Editing a nanobody against bis(5'-adenosyl)-triphosphatase

Target, bis(5'-adenosyl)-triphosphatase from Spiruromorpha: MYDFGEHSIASEFVFYRTAYSFCFVNRCPVLVGHVLVCPIRKVTRLTELSNLETSDLFITAKRIQAMLEAHYGTTSSTVCVQDGPESGQTVSHVHIHILPRRKGDFGGNADNVYHELAEHDKPGSEKKFRDKKEMQEEAEVYRSILAKANS

Starting nanobody, numbered sequentially rather than by an antibody scheme: QVQLVESGGGLVQPGGSLRLSCAASGFTLRWSGMGWFRQDPGKEREFVAALSWDGDRAAYADSVKGRFTISRDNAKNTLYLQMNNPKPEDTAVYYCARILNLRRPTLPEEYDYWGQGTQVTVSS

Folding the sequences together gives this model.
Amino acid sequence: MYDFGEHSIASEFVFYRTAYSFCFVNRCPVLVGHVLVCPIRKVTRLTELSNLETSDLFITAKRIQAMLEAHYGTTSSTVCVQDGPESGQTVSHVHIHILPRRKGDFGGNADNVYHELAEHDKPGSEKKFRDKKEMQEEAEVYRSILAKANS
Amino acid sequence: QVQLVESGGGLVQPGGSLRLSCAASGFTLRWSGMGWFRQDPGKEREFVAALSWDGDRAAYADSVKGRFTISRDNAKNTLYLQMNNPKPEDTAVYYCARILNLRRPTLPEEYDYWGQGTQVTVSS
Repeated sequence: MYDFGEHSIASEFVFYRTAYSFCFVNRCPVLVGHVLVCPIRKVTRLTELSNLETSDLFITAKRIQAMLEAHYGTTSSTVCVQDGPESGQTVSHVHIHILPRRKGDFGGNADNVYHELAEHDKPGSEKKFRDKKEMQEEAEVYRSILAKANS
Repeated sequence: QVQLVESGGGLVQPGGSLRLSCAASGFTLRWSGMGWFRQDPGKEREFVAALSWDGDRAAYADSVKGRFTISRDNAKNTLYLQMNNPKPEDTAVYYCARILNLRRPTLPEEYDYWGQGTQVTVSS
């Protein structure tokens, strides 16, 4: 069980962790492979992270990006942080979005990712929550890949 | 428990057609790439075809390009291999498998689960 703002993330949705960070599958992904990388400590703003936390977070994000690109057979990603409410942060906990990108995603309009992320967390927005079994199956695939890479 | 079960094998005449099925249980094909391999007795498994998780990208061995087609049905959680115009050299046991890494789909070590196989015999 990990805290993500005021939410609790069940361990079956977490597929990787370090001493300072954890990675989990998205309940409402905007693209296939949209995952989150989050510091374990509940911290609202990037500037509140220690140097160790910051380094670990971004090294972890880089590792997860590489895994997802290899797994999905893609060569581009959107990696972003919405830091603060004016940037679209609606959960008060630092998190990095990782989205593997494909030719033609968002109907060929690559900048729509910013609109989709902004709408993703807004109250009253149209939301299609995945069932827990689908989320668990995705997380297990990523765990298997990451475990094999370490052996 | 992950299981892959092949079916649809049998005897086929050259120039005919045969469709192999691979029923998956214990995981959803939606999140996984899949492949087909074949094996003669005493030889290593030979790559036949691979398909991305979304069905948009396929890779084929040169020996089967234009004759075989890999496909999937997510609603049935089933992978297919359509074998058109088979030749006697296509006689083998055919295996389906789940791939972890699409960058190297021709390498058997990139696959973590395998079915038990189905025999295809192409008469001469």

All structures and binding effects here are computed predictions, not measurements.

1. Is the binder likely to gain or lose affinity with W31Y and E110W? Prediction: Likely to lose a great deal. In the starting design, our first baseline, W31 of CDR1 rests against target V32, R130, E134 and E138, and its backbone hydrogen-bonds to target H71. E110 of CDR3 only grazes target K148. The variant cannot be placed reliably on the target. A smaller ring at 31 may cover that patch poorly, but neither edit is tested alone.

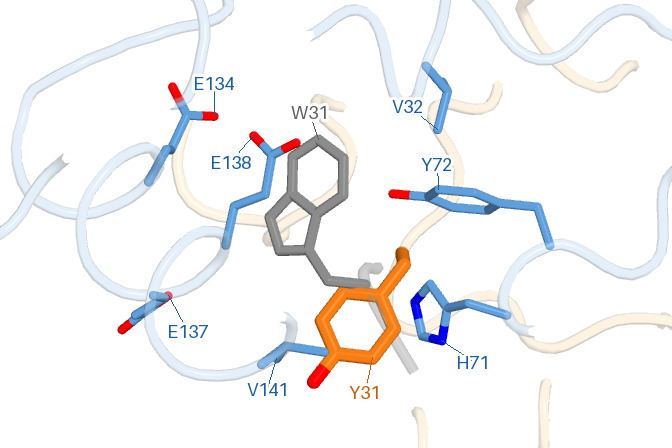
W31Y near target H71, E134 and E138, with the old side chain gray, the new one orange and target residues blue. The close-ups each come from a single predicted structure, whose polar contacts are dashed; the discussion ignores those that don't recur across predictions.

2. If the binder carried R98E and L100I, would binding get stronger? Prediction: No, it would weaken sharply. In CDR3, R98 brushes target S144, while L100 lies against target I145 and K148 and hydrogen-bonds through its backbone to target H71. Reversing one charge and moving a branch closer to the backbone could reshape the loop, though no dependable complex emerges to show it. Both edits are dropped.

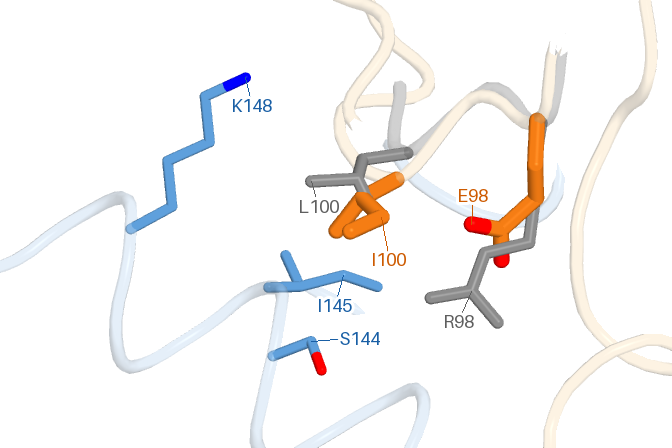
L100I and R98E overlaid on the baseline pose, beside target S144, I145 and K148.

3. If we make Y111M, do we lose affinity? Prediction: Yes, affinity falls. The edit trades an aromatic ring in CDR3 for a flexible chain, leaving the binder's placement uncertain. Y111 hardly reaches target K148, so its contacts do not explain the loss. The baseline keeps tyrosine.

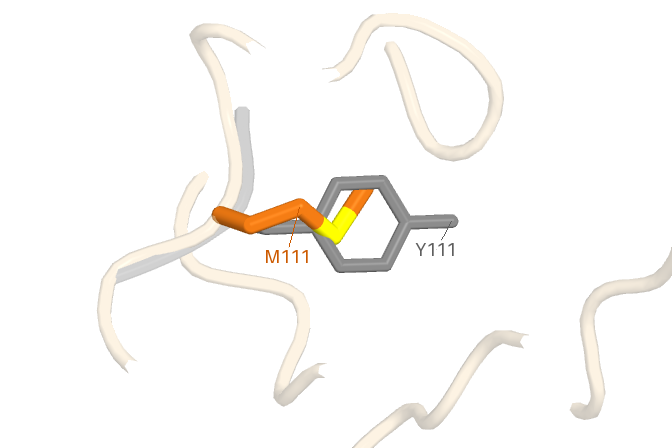
Y111M overlaid on the baseline pose, with no target residue near enough to draw.

4. Is the variant with F27A, L100F, L102V and Y111R better, worse or tied? Prediction: Far worse. Baseline L102 in CDR3 sits against target H71 and Y72, and L100 against target I145 and K148. F27 in CDR1 only skims target E137, as Y111 does target K148. Replacing both leucines may spoil the hydrophobic fit, but with four edits and no trustworthy structure, the cause stays open. None is kept.

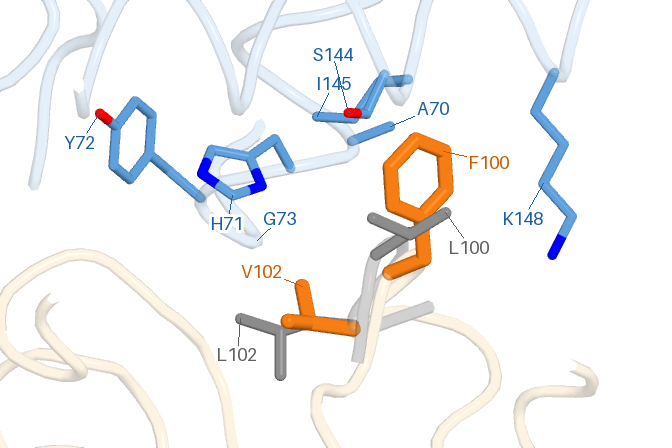
L100F and L102V overlaid on the baseline pose, near target H71, Y72, I145 and K148.

5. Should L100Q with N101M be considered a gain-of-binding variant? Prediction: No, it loses binding heavily. Glutamine puts a polar amide where leucine meets the hydrophobic target I145, and methionine replaces a CDR3 asparagine in light contact with target A70. Either could be responsible, since the variant has no convincing bound arrangement. The baseline stands.

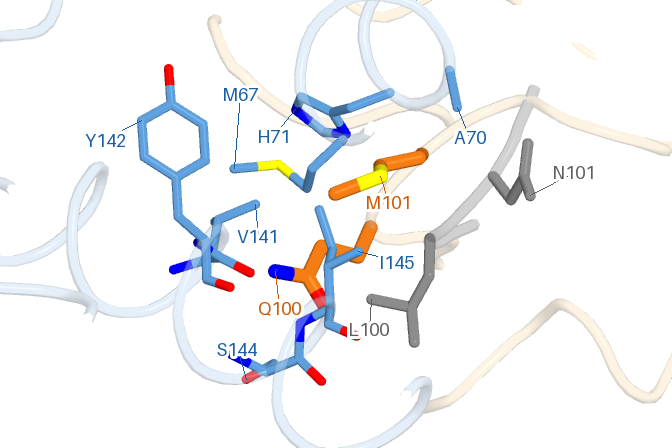
L100Q and N101M overlaid on the baseline pose, near target A70, H71 and I145.

6. Are R30Y and R103E together likely to raise or lower affinity? Prediction: Likely to lower it. R30 in CDR1 forms a salt bridge with target E134, and R103 in CDR3 leans on target A70. Tyrosine cannot keep that bridge, and glutamate may be repelled by the nearby target E69. Both ideas are inferences, as the new contacts are uncertain. The edits are discarded.

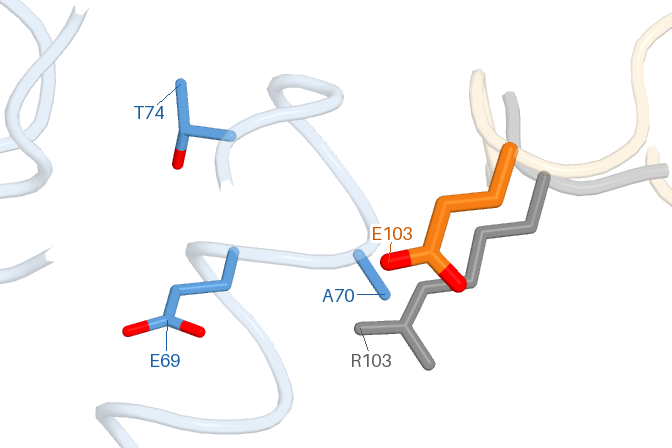
R103E with target E69, A70 and T74.

7. If the binder carried F27G and E110P, would it bind more strongly? Prediction: No, binding would weaken instead. The original residues make only glancing contact with target E137 and K148, respectively, and the variant finds no reliable placement. Glycine loosens a backbone and proline restricts it, so altered loop shape is a possible cause. The baseline is unchanged.

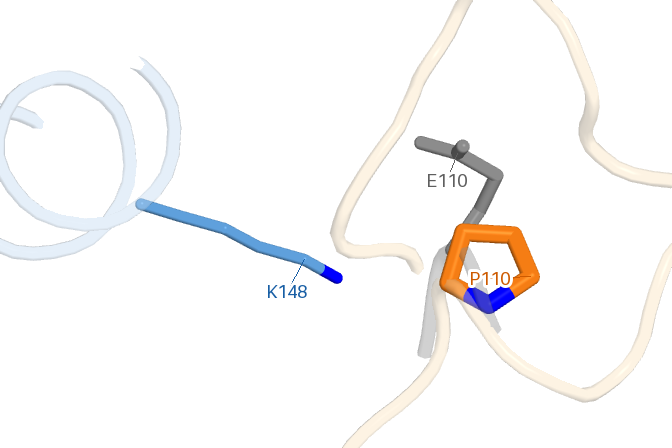
E110P overlaid on the baseline pose, beside target K148.

8. If we make R30L, do we lose affinity? Prediction: Yes, affinity falls steeply. Uncharged leucine cannot reproduce the salt bridge from R30 to target E134, and no credible complex results. Because this edit comes alone, it suggests that the charge pair helps anchor CDR1 on an acidic stretch of target helix. R30 stays.

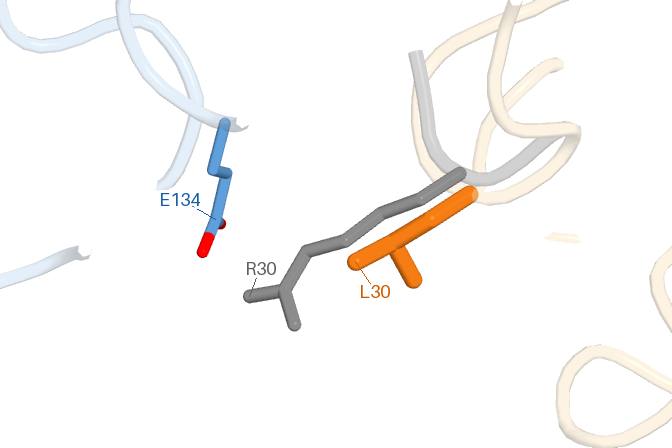
R30L overlaid on the baseline pose, beside target E134.

9. Which tag fits the variant with T28S and R103Q: better, worse or tie? Prediction: Better. Position 28 in CDR1 still grazes target E137, and position 103 still rests on target A70. Elsewhere, W53 in CDR2 gains a hydrogen bond to the backbone of target Y72, while binder L100 loses its packing against target K148. A neutral amide may suit this helix end better than arginine, but the local contacts do not reveal which edit helps. Both enter the baseline.

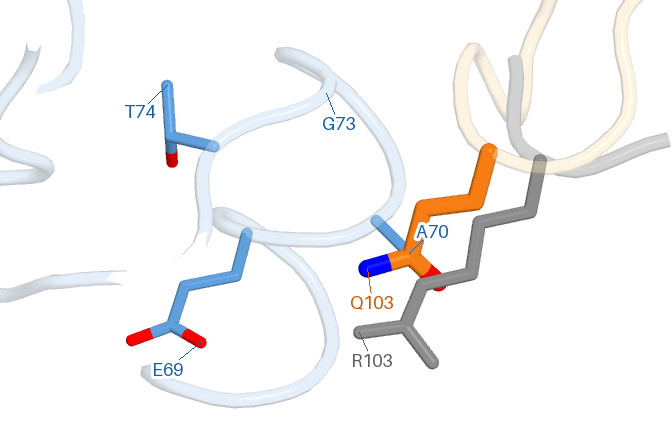
R103Q with target E69, A70, G73 and T74.

10. Does S28N count as a gain-of-binding edit? Prediction: No, binding is about neutral. Asparagine, like serine, only just reaches target E137. Swapping small polar residues at this lightly engaged position seems to matter little, and the baseline retains S28.

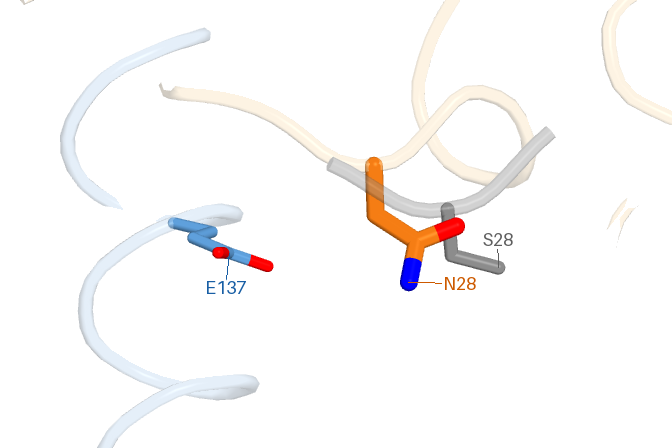
S28N beside target E137.

11. Is a variant with F27E, S32I, N101D and L102F likely to gain or lose affinity? Prediction: Likely to lose it by a wide margin. In CDR1, F27 and S32 lightly touch target E137 and H71, respectively. N101 now sits against target A70, while L102 shares a backbone-to-backbone hydrogen bond with that alanine and presses on target Y72. New negative charges may be unwelcome near the target's glutamates, or the ring at 102 may displace the backbone. Without a reliable complex, these possibilities cannot be separated. All four edits are dropped.

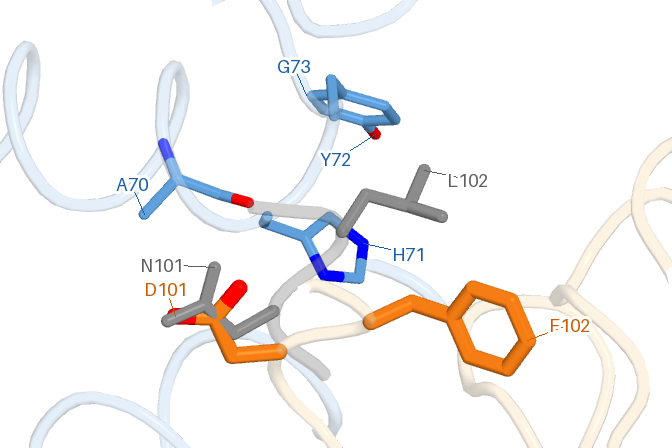
L102F and N101D with target A70, H71, Y72 and G73.

12. If the binder carried S32F, would its binding get stronger? Prediction: Yes, it would get stronger. Where serine scarcely meets target H71, phenylalanine packs against both H71 and V141, probably filling space between two target helices. Binder W31 gains a hydrogen bond to target E137, and Q103 gains packing on target E69. There are costs: binder R98 approaches the like-charged target K148, and hydrogen bonds from binder W53, L100 and E109 to target Y72, H71 and K148, respectively, disappear. The gains apparently outweigh them, and F32 joins the baseline.

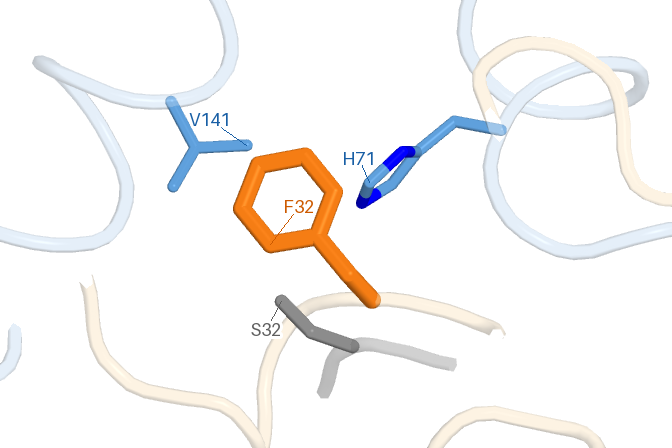
S32F with target H71 and V141.

13. If we make L100W, does affinity drop? Prediction: Yes, it drops a long way. In this baseline, L100 is only loosely in touch with target A70, H71 and I145. Tryptophan offers more hydrophobic surface, yet the variant has no dependable bound position. The large ring may be hard to accommodate with the rest of the binder as it stands. The baseline does not change.

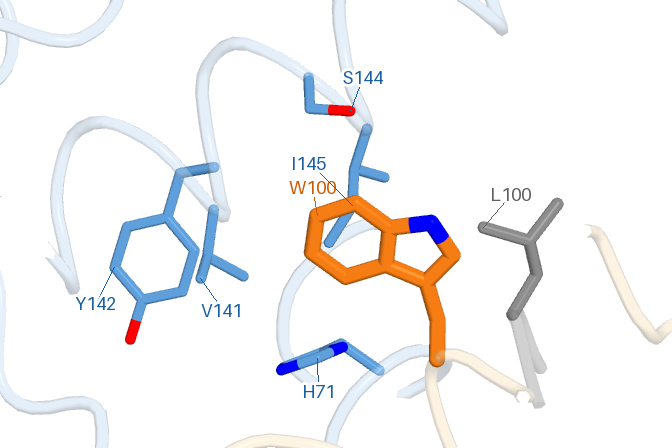
L100W overlaid on the baseline pose, near target H71, V141 and I145.

14. Is W31L combined with L100W better, worse or a tie? Prediction: Far worse. W31 now spreads across target E134, E137, E138 and V141, with hydrogen bonds to target E137 and H71. Leucine lacks both its broad ring and its side-chain donor. However, L100W alone already does badly and the variant's contacts are uncertain, so the cost of W31L is unknown. Neither edit is carried forward from this step.

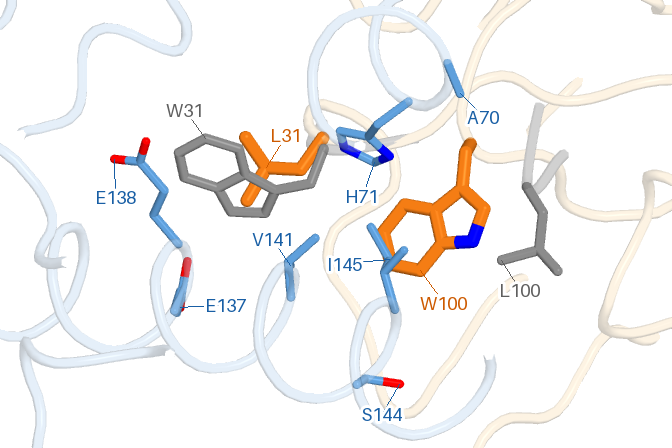
W31L and L100W overlaid on the baseline pose, near target H71, E137, E138, V141 and I145.

15. Should D56E, R57I, I99L and L100W together be considered a gain-of-binding variant? Prediction: Yes, it gains binding. In CDR2, R57 hydrogen-bonds to the backbone of target Y72 and G73 but lies near the positive target R102. I57 gives up those bonds, removes the like-charge pairing and packs against that arginine. Position 56 grazes target R102 before and after, and position 99 in CDR3 has no consistent target contact either way. W100 rests on target I145 and restores the backbone hydrogen bond to target H71, against which binder L102 also packs again.

Since L100W alone is harmful in step 13, its effect appears to depend on its companions. L99 may adjust the loop, or I57 may let the binder settle differently, but no single edit can take the credit. All four enter the baseline.

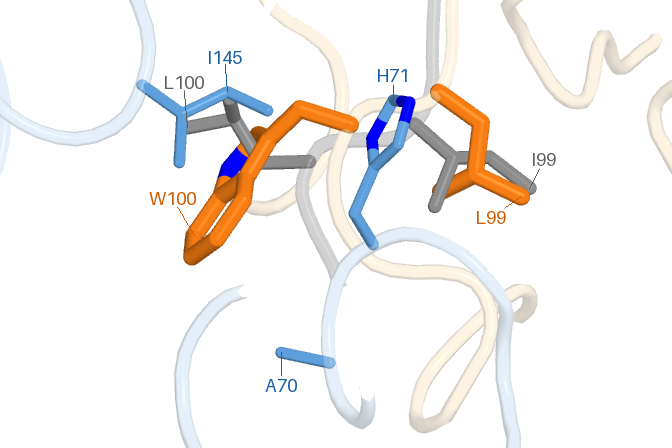
L100W and I99L with target A70, H71 and I145.

16. Is the N101H variant likely to gain or lose affinity? Prediction: Likely to lose a lot. Histidine sits against target A70 just as asparagine does, but its neighbours' contacts change. Binder L102 loses packing on target H71, and Q103 on target E69 and G73, although W100 gains packing on target K148. The bulkier ring plausibly shifts this stretch of CDR3. N101 stays.

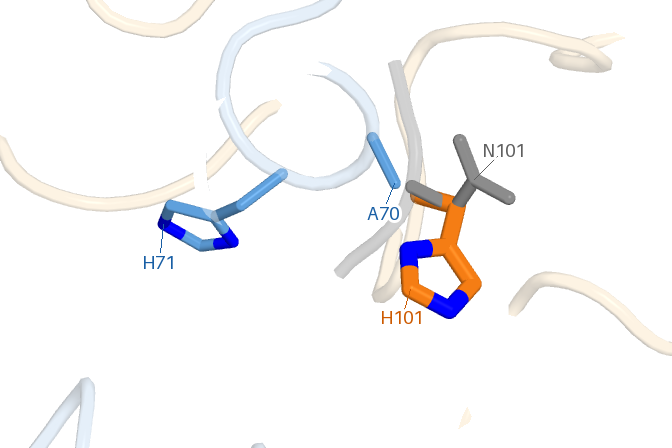
N101H with target A70 and H71.

The best design comes from step 15. It carries T28S, S32F, D56E, R57I, I99L, L100W and R103Q, and is predicted to bind far better than the start, with a confidently modelled interface.

Final sequence: QVQLVESGGGLVQPGGSLRLSCAASGFSLRWFGMGWFRQDPGKEREFVAALSWDGEIAAYADSVKGRFTISRDNAKNTLYLQMNNPKPEDTAVYYCARLWNLQRPTLPEEYDYWGQGTQVTVSS

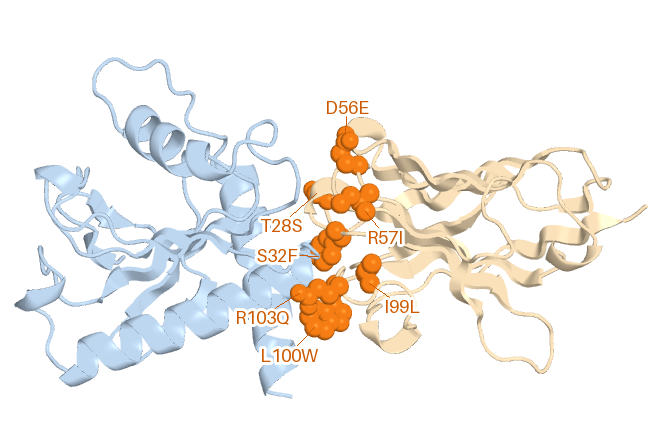
The whole final complex, with the target pale blue, the binder pale orange and side chains that differ from the start as orange spheres.

Against this target, the predictions favor a CDR1 that combines positive charge with aromatic rings: R30 pairs with target E134, W31 covers the helix face from target E134 to V141, and F32 meets target H71 and V141. Single edits support R30 and F32 most directly. In CDR2, they favor W53 against target V32, Y72 and R102, with acidic D54 forming a salt bridge to that arginine and nonpolar I57 lying against it.

In CDR3, the favored arrangement has compact N101 on target A70, hydrophobic L102 on target H71 and Y72, and the Q103 amide hydrogen-bonding to the backbone of target E69 and T74. Acidic D112 pairs with target K148. W100 covers target I145, but appears in an improved design only with its step 15 companions. The predictions argue against leucine at binder position 30, histidine at 101 and methionine at 111, and for caution at 27 and 110, where every combination tried fares worse despite little direct contact.